Q: How can a binder hold a surface that mixes greasy side chains, an exposed strand edge and charged neighbours? The target is the bacterial cell filamentation protein Fic, and the binder is a 70-residue minibinder.

Target: MYSYKPLENKLKELDLTKSDLTTQLGISSRTVAKISKGEKIANNVLVKIADFLHCNPDDLFREVCENHFLQILREEKEAKISGGLYHELQVRMTYNSNHIEGSKLTEDQTRLIFETRTIAVGDGIPVDDIIETSNHFRAIDYVIDKALEPLSENIIKHLHLLLKQGTKDSSLDWFAVGDYKKRANTVGGRETCKPSEVHKAMDKLVTNFNSKSDITIDDIIELHADFEYIHPFQDGNGRVGRLIALKECLRFNIIPFIIEDSKKSFYYRGLANWNQEKGWLRDTCLDGQDTFKRILKVLDIHE

Starting design: SPVVLIIERDADGPNVFRVAGDLTTPEDLAALRDLLRYARDNGNTTIAANVAEGIERLLRLHPEEDERNQ

Modelled complex:
């Protein structure tokens, strides 16, 4: 599969359109349709266009992987490569997402646990923070494995299971691990979806998202905001919601966002005000994409 | 080498903690006992069992640190 965006940009620079390829070069409408669809066109046609535009044929297109970031993550995970995109995603997302939710583990401690599976025994180590860190690594692996599957309530519930298994909360009869909340809760003082209504609300959320075509980052941000508004779990909604966003970004080849802990006040403001001002959450999520882009740049990975 | 926790990942099961390293200072044993108490107090029975086994093993290897052996 190819992108002819380079060709389109060169035409635009000359105040031309793809119609000019037909009218001025005699290129068939069928071939122009292939350009628009990202299909391979004959090399002699590429040469003809390149001569017209005074460039090399290779400047007219780039090869596009449908799931570029997912492919890299799967390859690095399987090969157990350290120091790559998989390594940095695991450490950075786990640290920031847990720390937004109150974890006391530092990024250095998170990195050490990921790299060596060890942590030094010291004063006041919060055992649940360590468990949740290890669980979050497993949840990211599950996201990478399931990324191409359509979003489902079963996937969402399994993320919660992975995140909360073995935690202090898992011993409480009323705390459902891997299932929707049993007791009413609030977010920032707002009453959330009632337990009896959660299944219906979640079914609608998933069905609506899966009915969309041509998914954009804005669709994923809306999914995230709507999920957090429903607040379907007794706890862990923030982390589950961010993992869902990661999954769908990977599925649709959209640059994921990593919300940095230092930006959590903007993130919470954006969520709380989504119905009144969508720009605040959007801007925070786009800033989170810039965090992922910086990782790509350091690793010399093309966007 | 200092006492560490090893966190073993099980694809389908709970986290398993193992105690590794040596009792090089009295503080090592105190830290492990604090961890055991924390795990018990929070209902983390699998972690508590793993830590207790680790403490027992290390005390057999370092009998001067265990008043029970005296």
């Amino acid at each position: 599969m190819y992108s002819y965006k380079p060709l389109e940009n060169k035409l635009k620079e000359l105040d031309l359109t793809k119609s000019d390829l037909t009218t001025q070069l005699g290129i068939s409408s069928r071939t122009v349709a292939k350009i628009s669809k990202g299909e391979k066109i004959a090399n002699n046609v590429l040469v003809k266009i390149a001569d017209f535009l005074h460039c090399n044929p290779d400047d007219l297109f780039r090869e596009v992987c449908e799931n570029h970031f997912l492919q890299i993550l799967r390859e690095e995970k399987e090969a157990k490569i350290s120091g790559g995109l998989y390594h940095e995603l695991q450490v950075r997302m786990t640290y920031n997402s847990n720390h937004i939710e109150g974890s006391k583990l530092t990024e250095d401690q998170t990195r050490l646990i990921f790299e060596t599976r060890t942590i030094a025994v010291g004063d006041g180590i919060p055992v649940d923070d360590i468990i949740e860190t290890s669980n979050h690594f497993r949840a990211i692996d599950y996201v990478i494995d399931k990324a191409l599957e359509p979003l489902s309530e079963n996937i969402i519930k399994h993320l919660h299971l992975l995140l909360k298994q073995g935690t202090k909360d898992s011993s409480l009869d009323w705390f459902a691990v891997g299932d929707y909340k049993k007791r009413a809760n609030t977010v920032g003082g707002r009453e959330t979806c009632k337990p009896s209504e959660v299944h219906k609300a979640m079914d609608k959320l998933v069905t609506n998202f899966n009915s969309k075509s041509d998914i954009t980052i804005d669709d994923i941000i809306e999914l995230h905001a709507d999920f957090e508004y429903i607040h379907p779990f007794q706890d862990g909604n923030g982390r589950v919601g961010r993992l869902i966003a990661l999954k769908e970004c990977l599925r649709f080849n959209i640059i994921p966002f990593i919300i940095e802990d230092s930006k959590k006040s903007f993130y919470y403001r954006g969520l709380a005000n989504w119905n009144q001002e969508k720009g605040w959450l959007r801007d925070t999520c786009l800033d989170g994409q810039d965090t992922f882009k910086r990782i790509l740049k350091v690793l010399d990975i093309h966007e | 080498s200092p006492v560490v926790l090893i966190i073993e990942r099980d694809a389908d099961g709970p986290n398993v903690f193992r105690v590794a390293g040596d009792l090089t200072t009295p503080e090592d044993l105190a830290a492990l006992r604090d961890l055991l108490r924390y795990a018990r107090d929070n209902g983390n029975t699998t972690i508590a069992a793993n830590v207790a086994e680790g403490i027992e093993r290390l005390l057999r290897l370092h009998p001067e640190e265990d008043e029970r052996n005296q």

A: It has to cover the hydrophobic groups while giving the polar ones partners or access to water. The starting design pairs its first strand with the target's strand and rests side chains on the adjoining loops and helices. Every structure and every effect on binding here is computed, not measured.

Q: Does N44→I help or harm the binder?

A: It harms predicted binding. The binder's loop residue N44 lies at the fringe of the site, near target D128, G166 and K168. With isoleucine the binder cannot be placed reliably, so it is only an inference that a branched hydrocarbon suits this largely polar spot poorly.

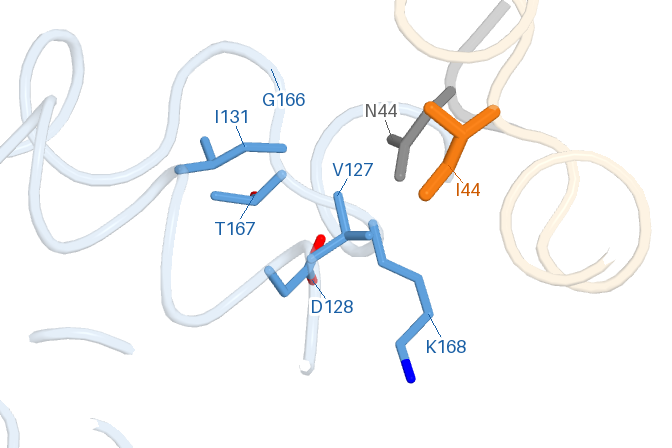
N44→I laid onto the earlier pose, with the old side chain gray, the new one orange, and target residues including D128, G166 and K168 blue. Throughout, dashed lines are the polar contacts of just the one model drawn; only those that persist from model to model count as bonds in the text.

Q: Does I6→V leave binding better or worse?

A: Better, by prediction, and the edit enters the working design. Both side chains, on the first strand, only graze target R117 and T118. Valine is one carbon smaller, but the contacts don't explain the gain.

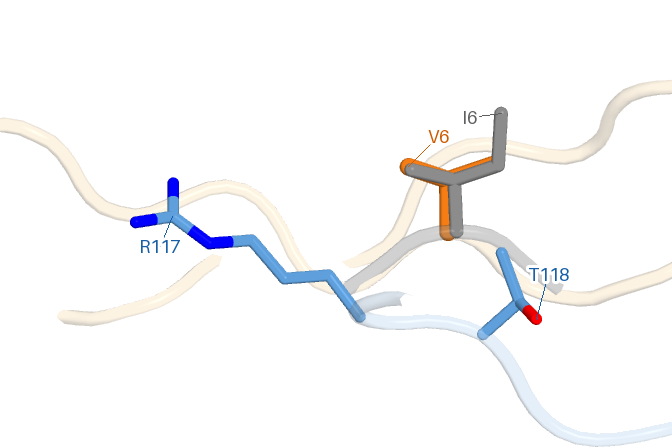
I6→V beside target R117 and T118.

Q: Would L32→R strengthen the grip?

A: No, the modelled grip is far weaker. L32, in the binder's first helix, rests against target V121, and the variant has no dependable pose. A long, charged side chain probably makes a poor partner for that small hydrophobic group.

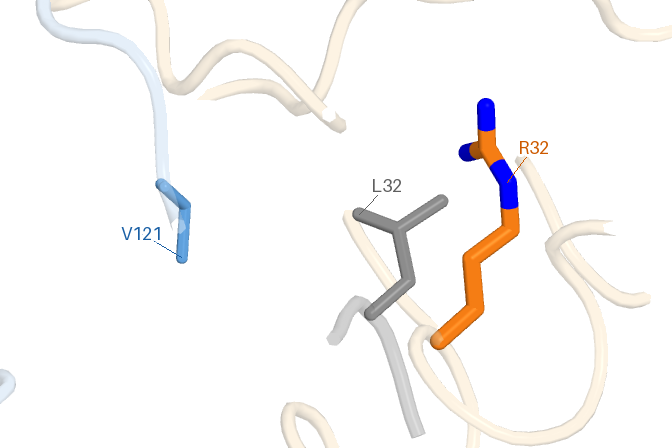
L32→R beside target V121.

Q: Is D28→N expected to raise or lower affinity?

A: It is expected to lower it sharply. D28, in the first helix, has no lasting contact with the target, yet swapping its carboxylate for an amide leaves the binder's placement uncertain. The contacts offer no explanation, though the charge might matter within the binder.

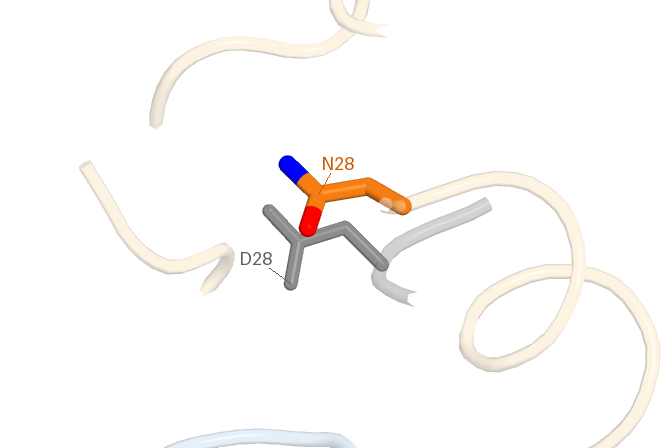
D28→N, with no target residue close enough to be drawn.

Q: How does the V3→W variant compare with the working design?

A: It falls far short in predicted affinity. V3, in the loop before the first strand, also leans on target V121. No trustworthy arrangement emerges with tryptophan, whose double ring may be too large for the space.

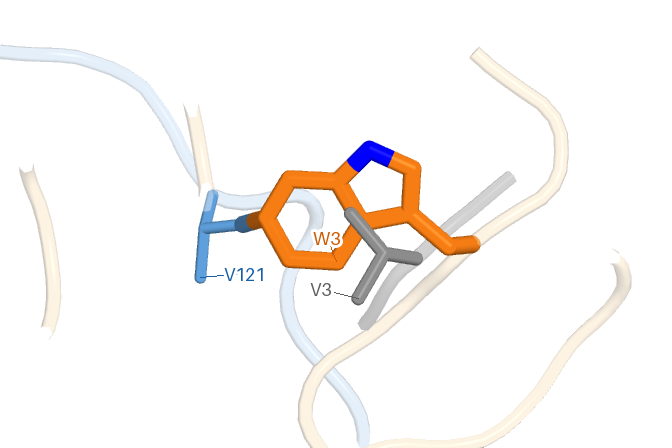
V3→W beside target V121.

Q: Is the A31→L variant better, worse or the same?

A: Much worse, as computed. A31 puts just a methyl group from the first helix against target V121. The leucine variant has no clear binding position, which suggests that extra bulk is unwelcome here even when it is hydrophobic.

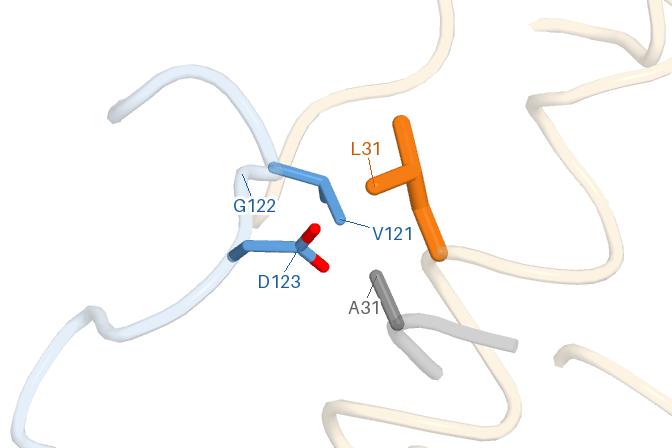
A31→L with target V121, G122 and D123.

Q: Tell me plainly, does L35→W help or harm?

A: Neither, really, in the prediction, so leucine stays. L35, in the first helix, touches target V127, and tryptophan reaches target I130 as well. Elsewhere, binder V4 picks up target I119, binder I7 trades target I113 for R117, and binder D34 no longer sits near the like-charged target D123. The ring seems to fit, with no net benefit from the reshuffling.

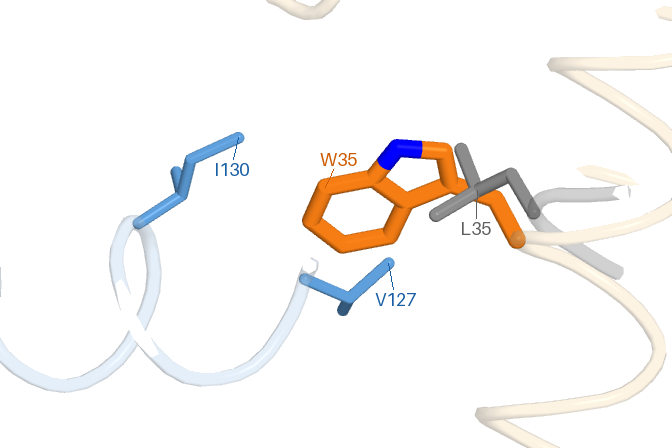
L35→W with target V127 and I130.

Q: Does L32→F bind better or worse than the working design?

A: It is predicted to bind worse. Leucine's contact with target V121 gives way to an unresolved pose. Phenylalanine costs less than arginine does, so hydrophobicity probably counts here, but leucine's size and shape seem to count too.

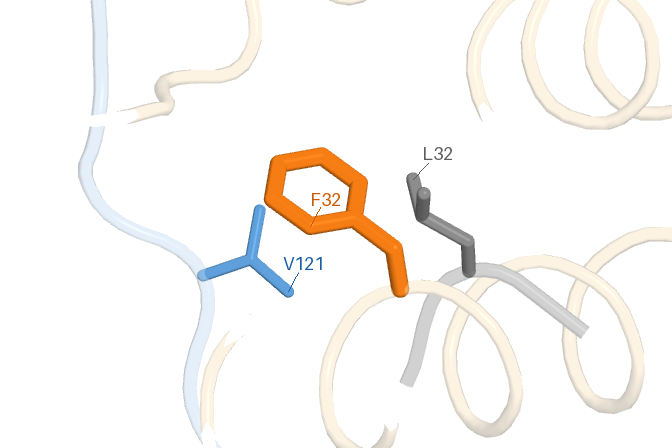
L32→F beside target V121.

Q: Would N44→T tighten the hold?

A: No, it greatly loosens the computed hold. N44 brushes target I131 and G166 through K168, while threonine yields no reliable complex. Threonine is polar, so lost polarity alone cannot explain this position. Like isoleucine, it branches right beside the backbone, which may disfavor the loop's shape.

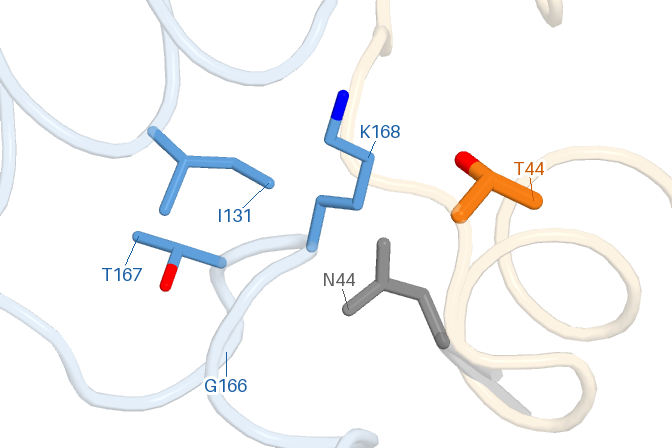
N44→T laid onto the earlier pose, with target I131, G166, T167 and K168.

Q: Should L5→Y enhance or reduce affinity?

A: A large reduction is expected. L5, on the first strand, forms a backbone hydrogen bond with target I119 and lies against its side chain. Tyrosine has the same backbone groups, so its larger, polar-tipped ring is the likely problem, although the variant's pose is too uncertain to show this.

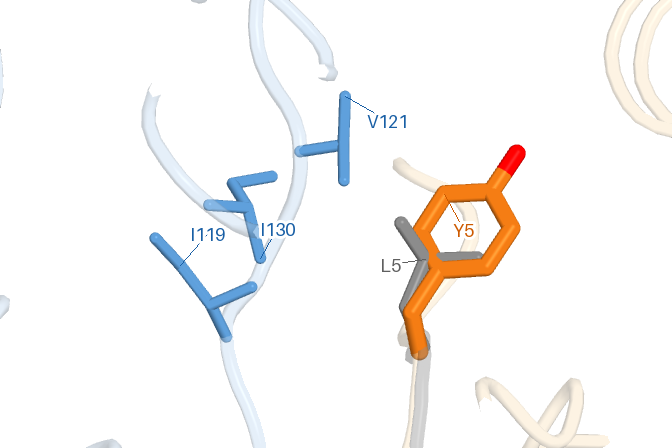
L5→Y with target I119, V121 and I130.

Q: How does N44→Q measure up to the working design?

A: It matches it closely in predicted affinity, and asparagine stays. Where N44 makes glancing contacts, the longer glutamine hydrogen-bonds to target D128 and lies against target K168. Binder D34 also loses its closeness to target D123, yet none of this brings a gain. Taken together, the variants at 44 suggest a preference for an amide with no branch next to the backbone.

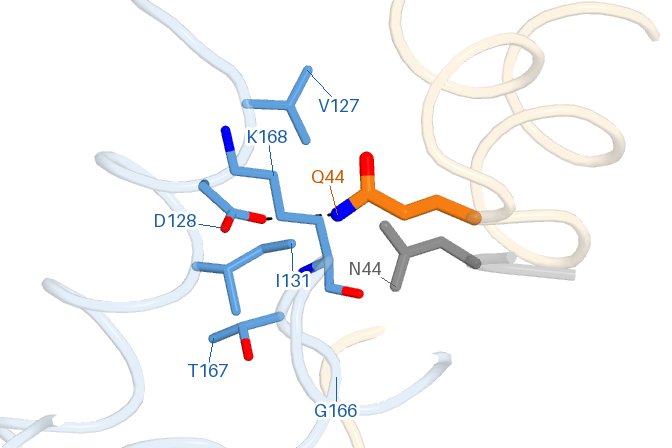
N44→Q among target residues including D128, G166 and K168.

Q: Is R9→V better, worse or the same for binding?

A: Worse, as modelled. R9, on the first strand, lies against target R138. Valine keeps that contact, and binder I7 gains one with target R117. Removing a positive charge beside another might seem helpful, so the contacts don't account for the loss.

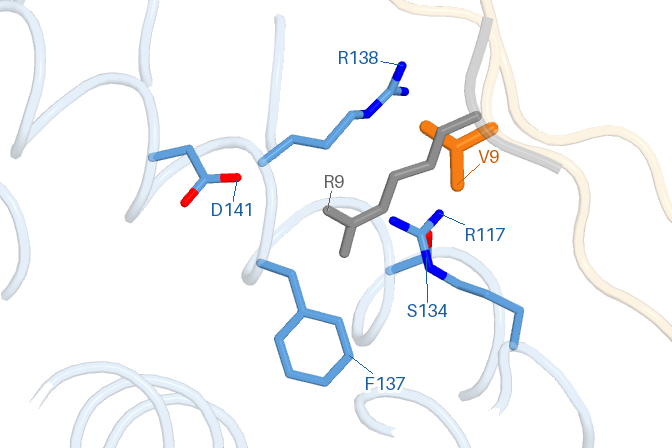
R9→V with target R117, S134, F137, R138 and D141.

Q: Does Y38→Q help or harm?

A: It helps predicted binding greatly and joins the working design. Y38, in the first helix, rests on target V127. Glutamine keeps that contact, adds target P126, and hydrogen-bonds to the backbone of target I125 and V127. An amide can both donate and accept hydrogen bonds, which probably suits this exposed backbone. Binder V4 and L35 also gain contacts with target I119 and V121 respectively, and binder D34 is no longer close to target D123.

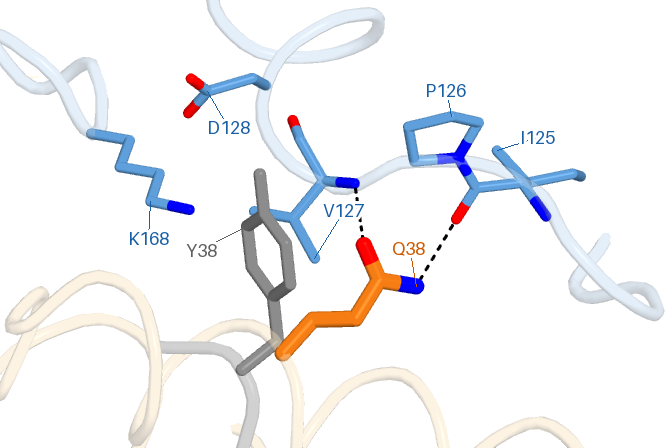
Y38→Q with target I125, P126, V127, D128 and K168.

Q: Does P14→D leave binding better or worse?

A: Better, by prediction, and it is carried forward. P14, on the second strand, only skims target R138, whereas aspartate sits against target Q165 and hydrogen-bonds to it. That new partner may outweigh the losses: binder V4 leaves target I119, binder F17 leaves target I131, and binder D10 gives up its backbone hydrogen bond to target R138. Replacing proline may also relax the strand.

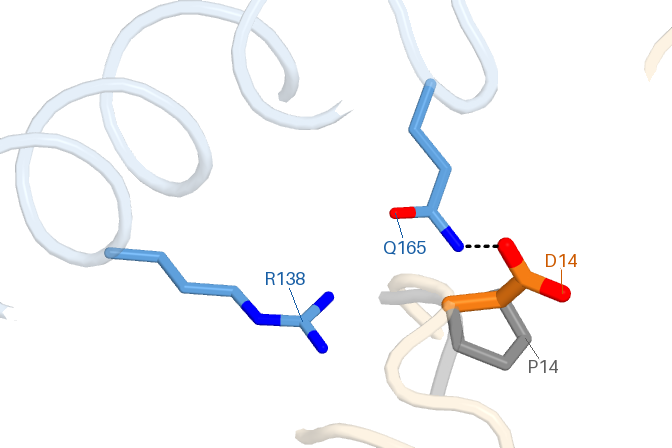
P14→D with target R138 and Q165.

Q: Would I47→F strengthen the grip?

A: No, modelled binding stays roughly where it is, and isoleucine is kept. I47, in the second helix, touches target I131, and phenylalanine adds target V127. Target R138 gains a salt bridge with binder D14 and a hydrogen bond with the backbone of binder D12. However, binder I7 exchanges target I113, T118 and I130 for S134, so the gains and losses plausibly cancel.

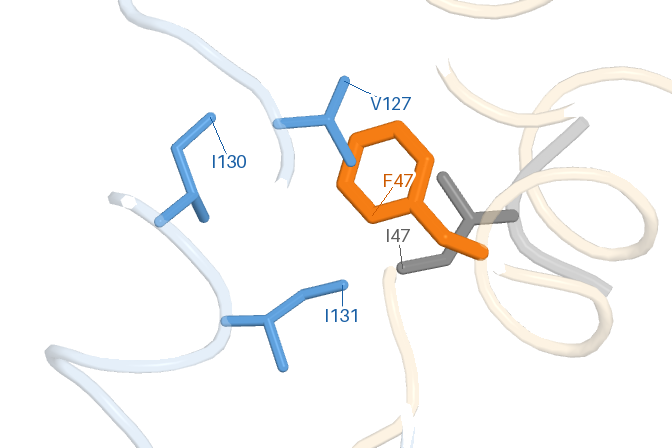
I47→F with target V127, I130 and I131.

Q: Which design ranks best overall?

A: The one carrying I6→V/P14→D/Y38→Q. Its predicted binding is far better than that of the start, and its interface is modelled with confidence.

Final design: SPVVLVIERDADGDNVFRVAGDLTTPEDLAALRDLLRQARDNGNTTIAANVAEGIERLLRLHPEEDERNQ

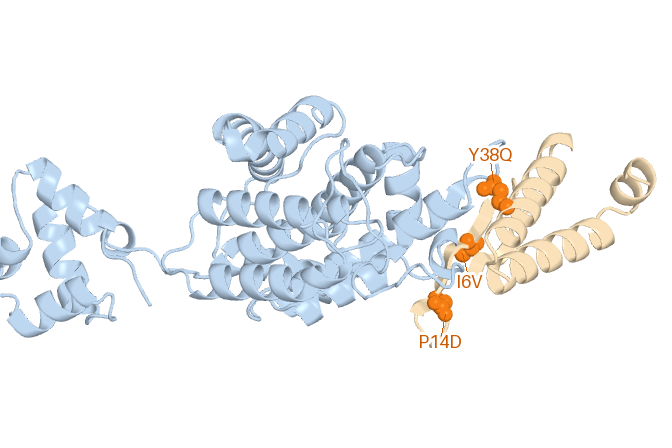
The whole final complex, with the target pale blue, the binder pale orange and the side chains of I6→V/P14→D/Y38→Q as orange spheres.

Q: So what does this target want from a binder?

A: The predictions favor a paired strand with closely fitted aliphatic side chains. Binder L5 and I7 bond to the backbone of target I119 and R117, while binder V3, L5, A31, L32 and L35 surround target V121. Binder I7, F17 and I47 cover target I130 and I131.

Around that core, they favor polar groups with specific partners. The largest gain comes from glutamine at binder position 38, facing the backbone of target I125 and V127. Aspartate at 14 meets target Q165, and binder N15 bonds to target S134 and N135. Valine is preferred at 6, and D28 and R9 are worth keeping, though the reasons are unclear.

They disfavor bulkier side chains at binder positions 3, 5 and 31, arginine or phenylalanine at 32, and branching beside the backbone at 44. Aromatic rings at 35 and 47 are tolerated, but their extra contacts bring no predicted gain.